Redesigning a nanobody against a Xenorhabdus bovienii AMP-binding protein

A tryptophan on a helix is the landmark of this site, with a phenylalanine-bearing loop and a short strand nearby. The target is an AMP-binding protein from Xenorhabdus bovienii, possibly just one domain of it, and the binder is a 116-residue nanobody. All structures and outcomes here are computed, with effects judged by comparing predicted complexes, and nothing is measured.

Target sequence: QASPLSARDRVLQFTAVAFDTAVSEIFPTLAAGATLILRPTHLHIPDTEFNAFLQEQRITVLDVPTAFWHLWVQELAAGRCSFSRYLRTVTV

Starting nanobody: EVQLVESGGGQVETGGSLRLSCQASGSTFSDYWMAWFRQRPGKEREFVATIEPGSGSTTYGSSVKGRFTISRDNAKSTVYLQMNSLKPEDTAVYYCYAGTSNDGSWGQGTQVTVSS

Structure prediction before any mutation:
């Protein structure tokens, strides 16, 4: 299990807002006093802009759908982006 | 909560080989997405290789494809990285990563040093 959330964490809200999202992402983030960062709608693929966003916002915790992870791995494998140094927890 | 322990790092000459291991302590290792990353001093972590749960499908970073092989042994809760034809550029701390929908963990890293 990943390290618990803390007030120092910056958690990216990846999925659209729904009841399950509120239970699994929003509430634990707020309960820990962490910062919740909403994903801009246009950042829906793991391209250069998405990776720059992760660095600019210093995202530390990210939960991604499996299909997104597969695409992201391809970008990383090709060397078109790097894995942000701020990321401490990535769940798939 | 999964805990990861890397081993097998060390010093080796250019052209040599090393095999890294990452042993997981956790109940459902077979469900984990396993990966290796590496970090050179002053640089961000660089993707090296990943292996899917279930299918065992693998993906490699362009700088290591053809030289490195990732594999897993679910019975031993272990992922491996076989590193052949090592170059000085491969010198880095190598990190194991394991993730599922509910968990994501990094190992502490193991140093690989390739001398010319």
């Amino acid at each position: 299990q990943a390290s618990p959330l803390s007030a120092r964490d910056r958690v990216l809200q990846f999925t659209a807002v729904a009841f399950d999202t509120a239970v699994s992402e929003i509430f634990p983030t707020l309960a820990a006093g962490a910062t919740l960062i909403l994903r801009p709608t246009h950042l829906h693929i793991p391209d250069t802009e998405f990776n720059a966003f992760l660095q600019e916002q210093r995202i530390t915790v990210l939960d991604v759908p499996t299909a997104f992870w597969h695409l992201w791995v391809q970008e990383l494998a090709a060397g078109r982006c790097s894995f942000s140094r701020y990321l401490r927890t990535v769940t798939v | 909560e999964v805990q990861l322990v890397e081993s097998g790092g060390g010093q080796v000459e250019t052209g040599g080989s090393l095999r890294l291991s990452c042993q997981a302590s956790g109940s459902t290792f077979s469900d984990y997405w396993m990966a290796w990353f590496r970090q050179r001093p002053g640089k961000e972590r660089e993707f090296v290789a990943t292996i899917e749960p279930g299918s065992g499908s693998t993906t490699y970073g362009s700088s290591v494809k053809g030289r490195f092989t990732i594999s897993r042994d679910n019975a031993k809760s272990t992922v491996y990285l076989q590193m052949n034809s090592l170059k000085p550029e491969d010198t880095a701390v190598y990190y194991c990563y394991a993730g599922t929908s509910n968990d994501g963990s990094w190992g502490q890293g193991t140093q690989v040093t390739v001398s010319s």

Numbering runs sequentially along each chain and follows no antibody scheme. In the starting model, the binder's Trp33, in CDR1, rests against the target's Trp69 and His70, while Glu52, in CDR2, hydrogen bonds to that histidine. The binder's framework covers the target's Phe83, Val73, Leu76 and Ala77, and CDR3 reaches the target's Val90, Val92 and Gln1. Every substitution is in the binder, and each mutant is built from and compared with the running best, initially the starting nanobody.

1. Tyr97Arg, in CDR3, is expected to be a far weaker binder. The tyrosine lies against the target's Val90 and hydrogen bonds to its backbone, whereas the arginine mutant cannot be placed reliably on the target. Arginine can donate hydrogen bonds too, but a flexible, charged side chain is probably a poor substitute for a ring beside a valine.

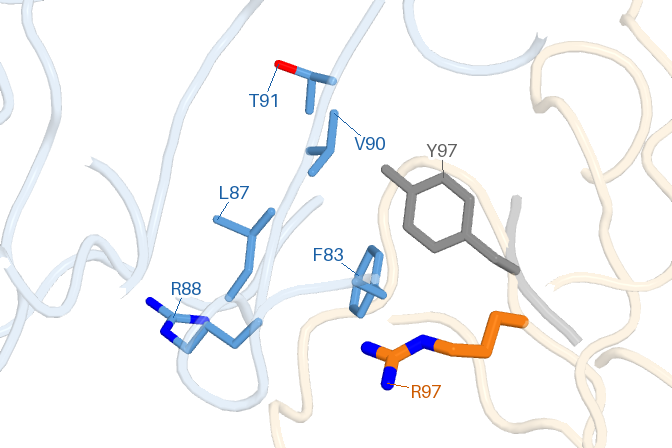
Tyr97Arg near the target's Phe83, Arg88 and Val90, with the old side chain gray, the new one orange and target residues blue. Only one of the repeated predictions is pictured each time, with dashes for its possible hydrogen bonds; the text counts only contacts that most of the models share.

2. With Asp103Gly, also in CDR3, predicted affinity is lower. The aspartate rests against the target's Gln1, and without it the model finds no dependable binding position. Glycine removes that side chain and adds backbone freedom, either of which could unsettle the loop.

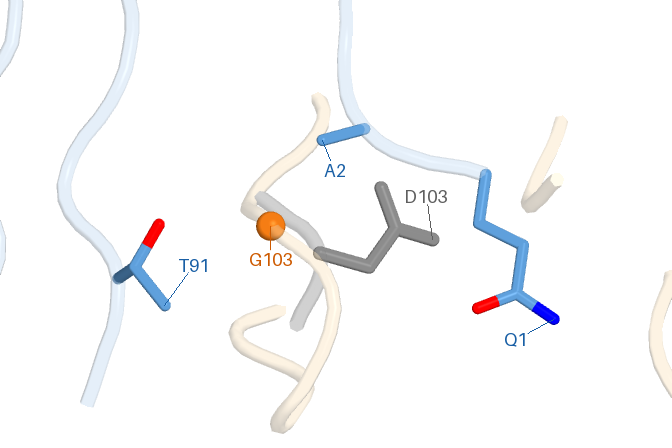
Asp103Gly with the target's Gln1, Ala2 and Thr91.

3. Thr100Ser ranks higher and becomes the running best. This CDR3 residue makes a backbone-to-backbone hydrogen bond with the target's Val92, which serine retains while shedding a methyl group. Elsewhere, the binder's Tyr97 loses its packing against the target's Val90. These contacts do not explain the gain.

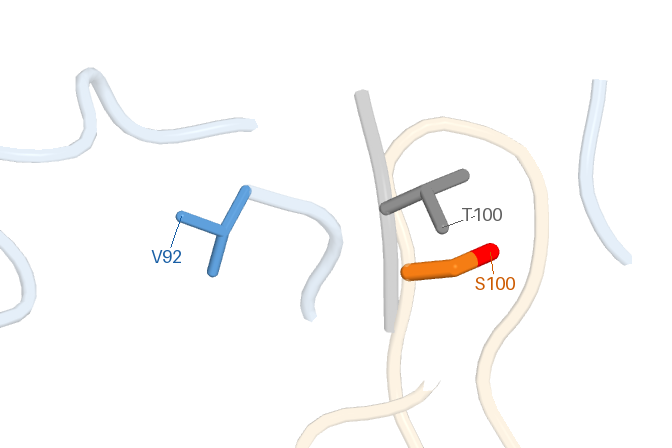
Thr100Ser beside the target's Val92.

4. Computed binding goes down sharply for Ser101Ile/Gly104Phe. Both original CDR3 residues only graze the target, Ser101 at Thr91 and Val92, and Gly104 at Arg88 and Thr89. With the larger hydrophobic pair, no convincing complex emerges. Light contact need not mean there is room to fill, though either substitution could be responsible.

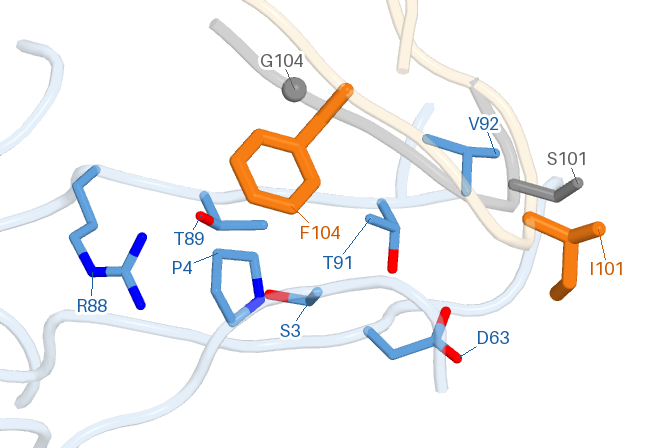
Ser101Ile/Gly104Phe with target residues including Arg88, Thr89, Thr91 and Val92.

5. Ser100Gly/Ser101Asn ranks worse. Gly100 gives up the backbone bond to the target's Val92 and merely brushes Val90, while Asn101 keeps only faint contact with Thr91. The nanobody shifts, and its Tyr97 hydrogen bond moves from the target's Val90 backbone to that of Arg88. The binder's Arg45 also loses a backbone bond to the target's Phe83, and its Trp106 stops packing against Arg88. A looser CDR3 may let the whole interface slide.

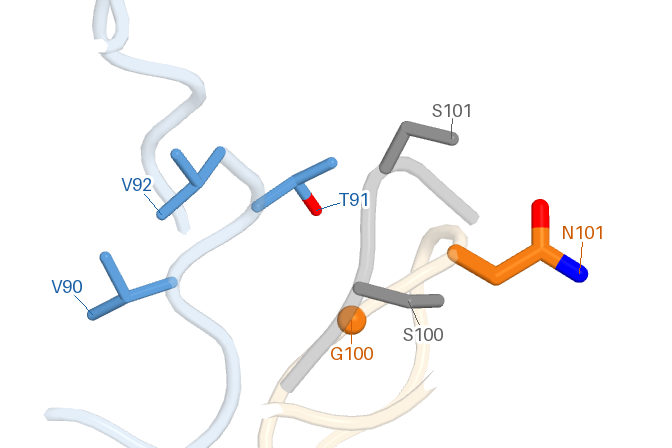
Ser100Gly/Ser101Asn alongside the target's Val90, Thr91 and Val92.

6. Ser101Tyr is expected to be a weaker binder. Tyrosine gains a backbone-to-backbone hydrogen bond with the target's Val92, where serine made only slight contact, but the binder's framework Glu44 loses a salt bridge to the target's Arg85. The ring finds no packing partner, and the distant loss may outweigh the local gain.

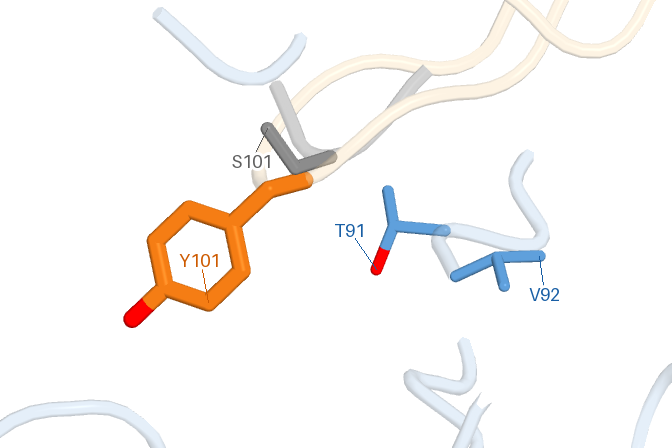
Ser101Tyr next to the target's Thr91 and Val92.

7. For Trp33Tyr/Glu52His, predicted affinity is much lower. In the running best, Trp33 contacts the target's Trp69 and Val92, and Glu52 hydrogen bonds to the target's His70. The mutant has no trustworthy placement. A carboxylate is a natural partner for histidine, so losing it is a plausible cause, but the simultaneous ring change prevents a firm assignment.

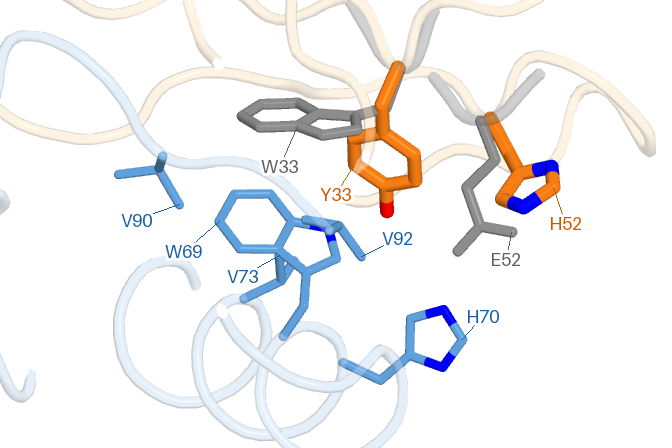
Trp33Tyr/Glu52His laid onto the earlier design's pose, with the target's Trp69, His70, Val73 and Val92.

8. Trp33Leu/Gly104Ala ranks far lower, and its position on the target is uncertain. Leucine stays hydrophobic but offers no flat face to the target's Trp69. Alanine adds a methyl group where the binder's glycine skims the target's Arg88 and Thr89. Either the lost ring or a constrained CDR3 backbone could account for the drop.

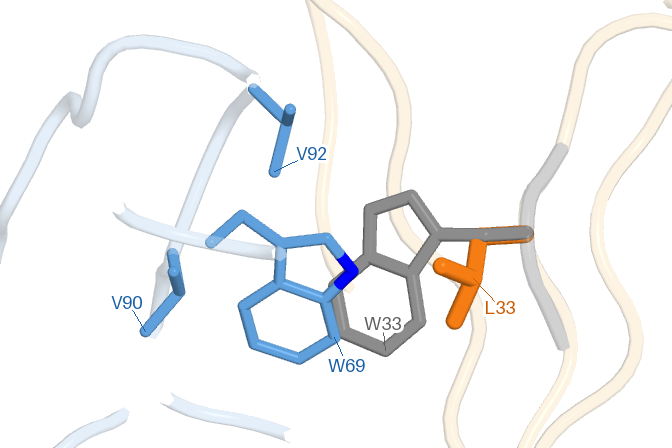
Trp33Leu laid onto the earlier design's pose, with the target's Trp69, Val90 and Val92.

9. Trp33Val/Tyr97Leu sends computed binding steeply down. The original residues supply packing against the target's Trp69 and Val92 and a hydrogen bond to its Val90 backbone. Valine has much less reach than tryptophan, and leucine's side chain cannot hydrogen bond. With both rings gone, the model settles on no clear arrangement.

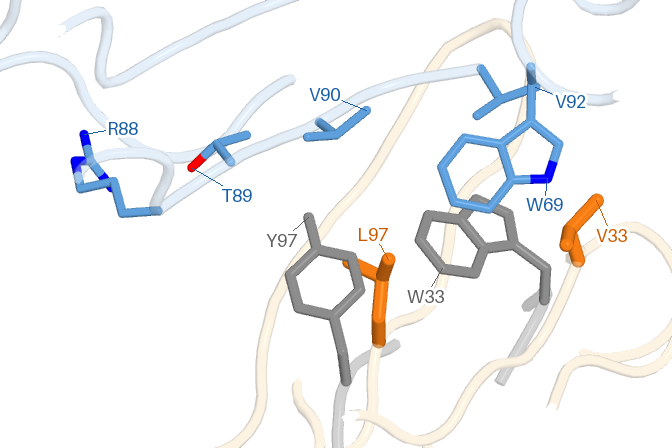
Trp33Val/Tyr97Leu with the target's Trp69, Val90 and Val92.

10. Trp33Val/Gly104Asp is expected to be a much weaker binder. It removes the ring beside the target's Trp69 and introduces a negative charge near the target's Arg88. That charge might look complementary, yet no reliable complex forms to show a salt bridge. The two effects cannot be separated.

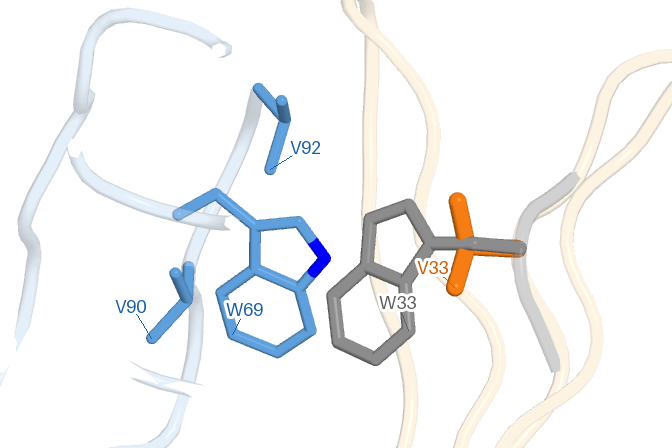
Trp33Val laid onto the earlier design's pose, beside the target's Trp69, Val90 and Val92.

11. Gly99Leu/Ser101Thr ranks better and is carried forward with Ser100. In CDR3, Gly99 hardly reaches the target's Val90, but leucine nestles against Trp69, Val90, Thr91 and Val92. Thr101 remains peripheral, and the binder's Trp33 gives up its contact with the target's Val92. Filling a largely nonpolar patch between helix and strand is the likely benefit, although leucine is not tested alone.

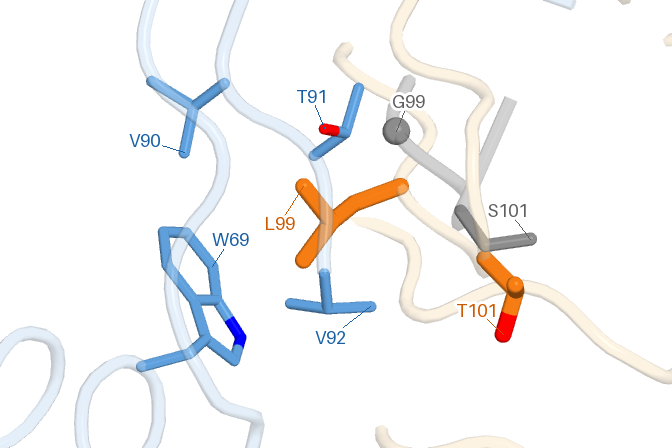
Gly99Leu/Ser101Thr with the target's Trp69, Val90, Thr91 and Val92.

12. Tyr97Val has a far lower predicted affinity. The hydrogen bond to the target's Val90 backbone disappears, and valine makes no lasting contact. The binder's Thr101 gains a backbone bond to the target's Val92, but its Glu1, Arg45 and Leu99 lose contacts with the target's Ser3, Phe83 and Thr91, respectively. This single substitution suggests that hydrophobicity cannot replace tyrosine's reach and hydroxyl.

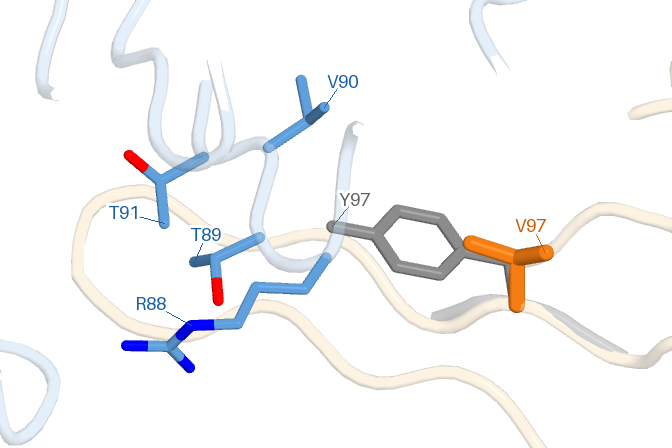
Tyr97Val facing the target's Arg88, Thr89, Val90 and Thr91.

13. Thr101Gly/Gly104Glu ranks much worse, with no well-defined placement. Thr101 had brushed the target's Val92, while Gly104 had lain lightly along Ala2 and Thr89 to Thr91. A long, charged side chain may fit badly so close to the strand, and the new glycine could also loosen the loop.

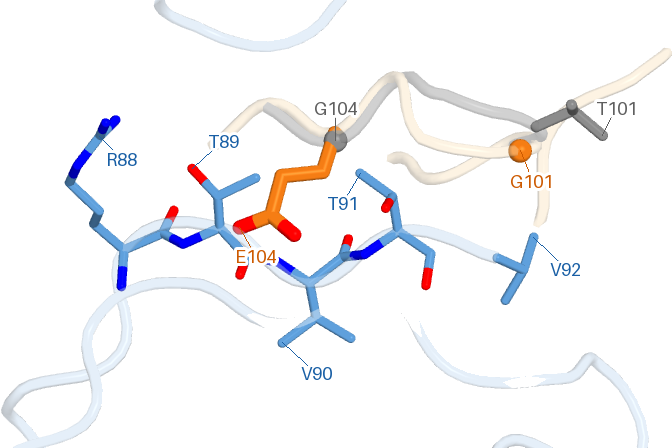
Thr101Gly/Gly104Glu laid onto the earlier design's pose, with the target's Arg88 through Val92.

14. Computed binding goes down a long way with Tyr97Leu/Leu99Gln, and the model cannot dock the mutant with confidence. Leucine lacks the hydroxyl that bonds to the target's Val90 backbone. Glutamine puts a polar amide where Leu99 met the target's Trp69 and valines. Each change plausibly removes a useful interaction.

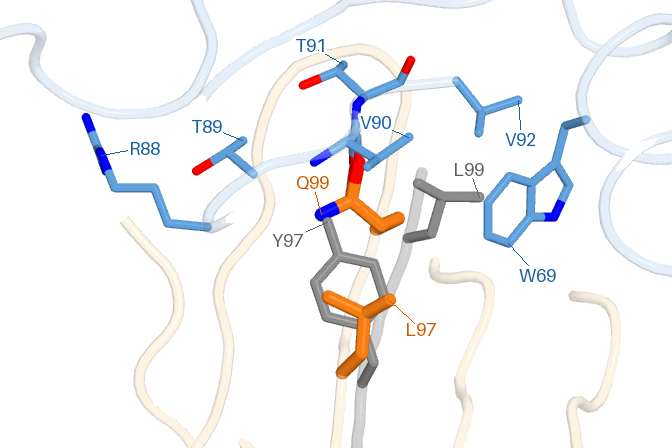
Tyr97Leu/Leu99Gln with the target's Trp69 and Arg88 through Val92.

15. Tyr97Asn/Leu99Ser ranks far lower. Asn97 holds no steady contact, and Ser99 trades leucine's broad packing for a hydrogen bond to the target's Val90 backbone. The binder's Thr101 gains a backbone bond to the target's Val92, while its Glu1 loses a bond to Ser3 and its Glu44 loses contacts with Arg85. Bonding to Val90 from a different position apparently cannot make up for these losses.

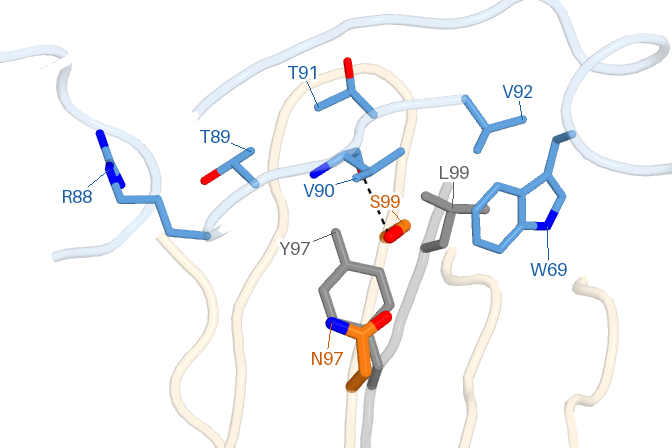
Tyr97Asn/Leu99Ser with the target's Trp69 and Arg88 through Val92.

16. Tyr97Lys/Asp103Glu is expected to bind far more weakly. The original residues engage the target's Val90 backbone and Gln1, but the mutant yields no credible arrangement. Glutamate preserves the charge while lengthening the side chain. Lysine resembles the arginine tried earlier, making position 97 the likelier, though unproven, cause.

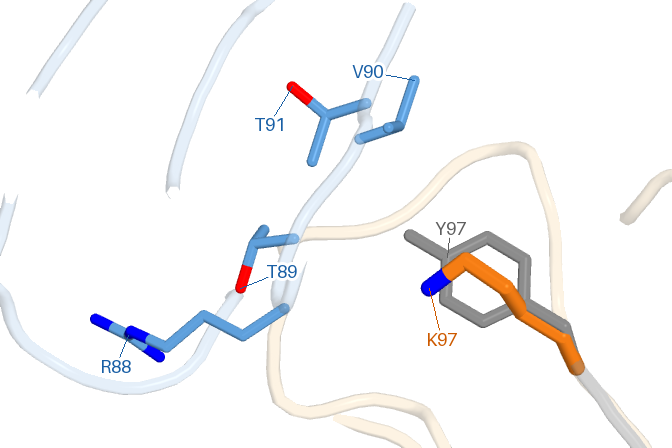
Tyr97Lys laid onto the earlier design's pose, near the target's Arg88 through Thr91.

17. With Thr101Glu, predicted affinity is much lower. Threonine has only glancing contact with the target's Val92, yet glutamate leaves the binding position unresolved. So small a contact does not explain the fall. Added length or charge might disturb CDR3 or suit the end of the target chain poorly.

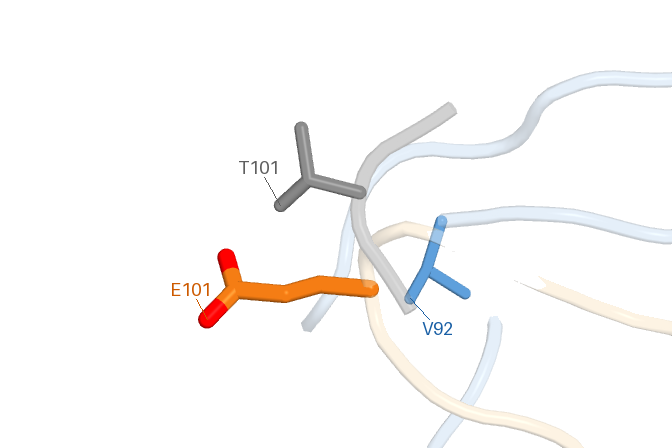
Thr101Glu near the target's Val92.

18. Trp33His/Thr50Asn ranks higher and becomes the running best. His33 keeps an aromatic ring against the target's Trp69 but drops tryptophan's contact with His70. In CDR2, Asn50 sits against the target's Val73, which threonine scarcely reached. The binder's Asp103 gains a hydrogen bond to the target's Ala2 backbone, while its Arg45 loses the backbone bond to Phe83. The pair may fit the helix more closely, but neither substitution can be credited alone.

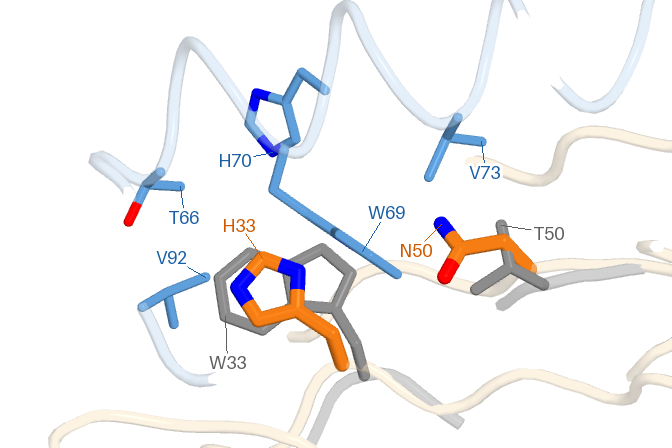
Trp33His/Thr50Asn with the target's Trp69, His70 and Val73.

The best design overall carries Trp33His/Thr50Asn/Gly99Leu/Thr100Ser/Ser101Thr. It ranks far better than the starting nanobody, and its predicted interface is moderately confident.

Final sequence: EVQLVESGGGQVETGGSLRLSCQASGSTFSDYHMAWFRQRPGKEREFVANIEPGSGSTTYGSSVKGRFTISRDNAKSTVYLQMNSLKPEDTAVYYCYALSTNDGSWGQGTQVTVSS

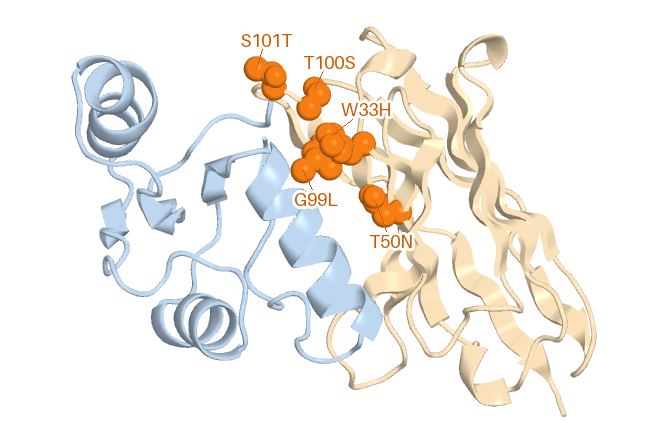
The whole final complex, with the target pale blue, the binder pale orange and side chains that differ from the start as orange spheres.

Along the target's strand, the predictions favor tyrosine at binder position 97, offering a ring and hydroxyl to Val90, and leucine at 99, filling the space between Trp69 and the strand. Serine at 100 holds the backbone bond to the target's Val92, and aspartate at 103 engages its Gln1 and Ala2. A small hydroxyl side chain is preferred at 101. Glycine is the cautious choice at 104, although its replacements all come with other substitutions.

On the target's helix, the favored combination is binder His33 against Trp69, Asn50 against Val73 and Glu52 bonded to His70. The unaltered framework also carries the interface: its Phe37, Arg45 and Trp106 surround the target's Phe83, its Phe47 covers Val73, Leu76 and Ala77, and its Glu44 pairs with Arg85.

The predictions weigh most clearly against replacing the binder's Tyr97, putting tyrosine or glutamate at 101, or reducing Asp103 to glycine. With less certainty, because the evidence comes from paired substitutions, they also discourage aliphatic side chains at 33, polar ones at 99 and any side chain at 104.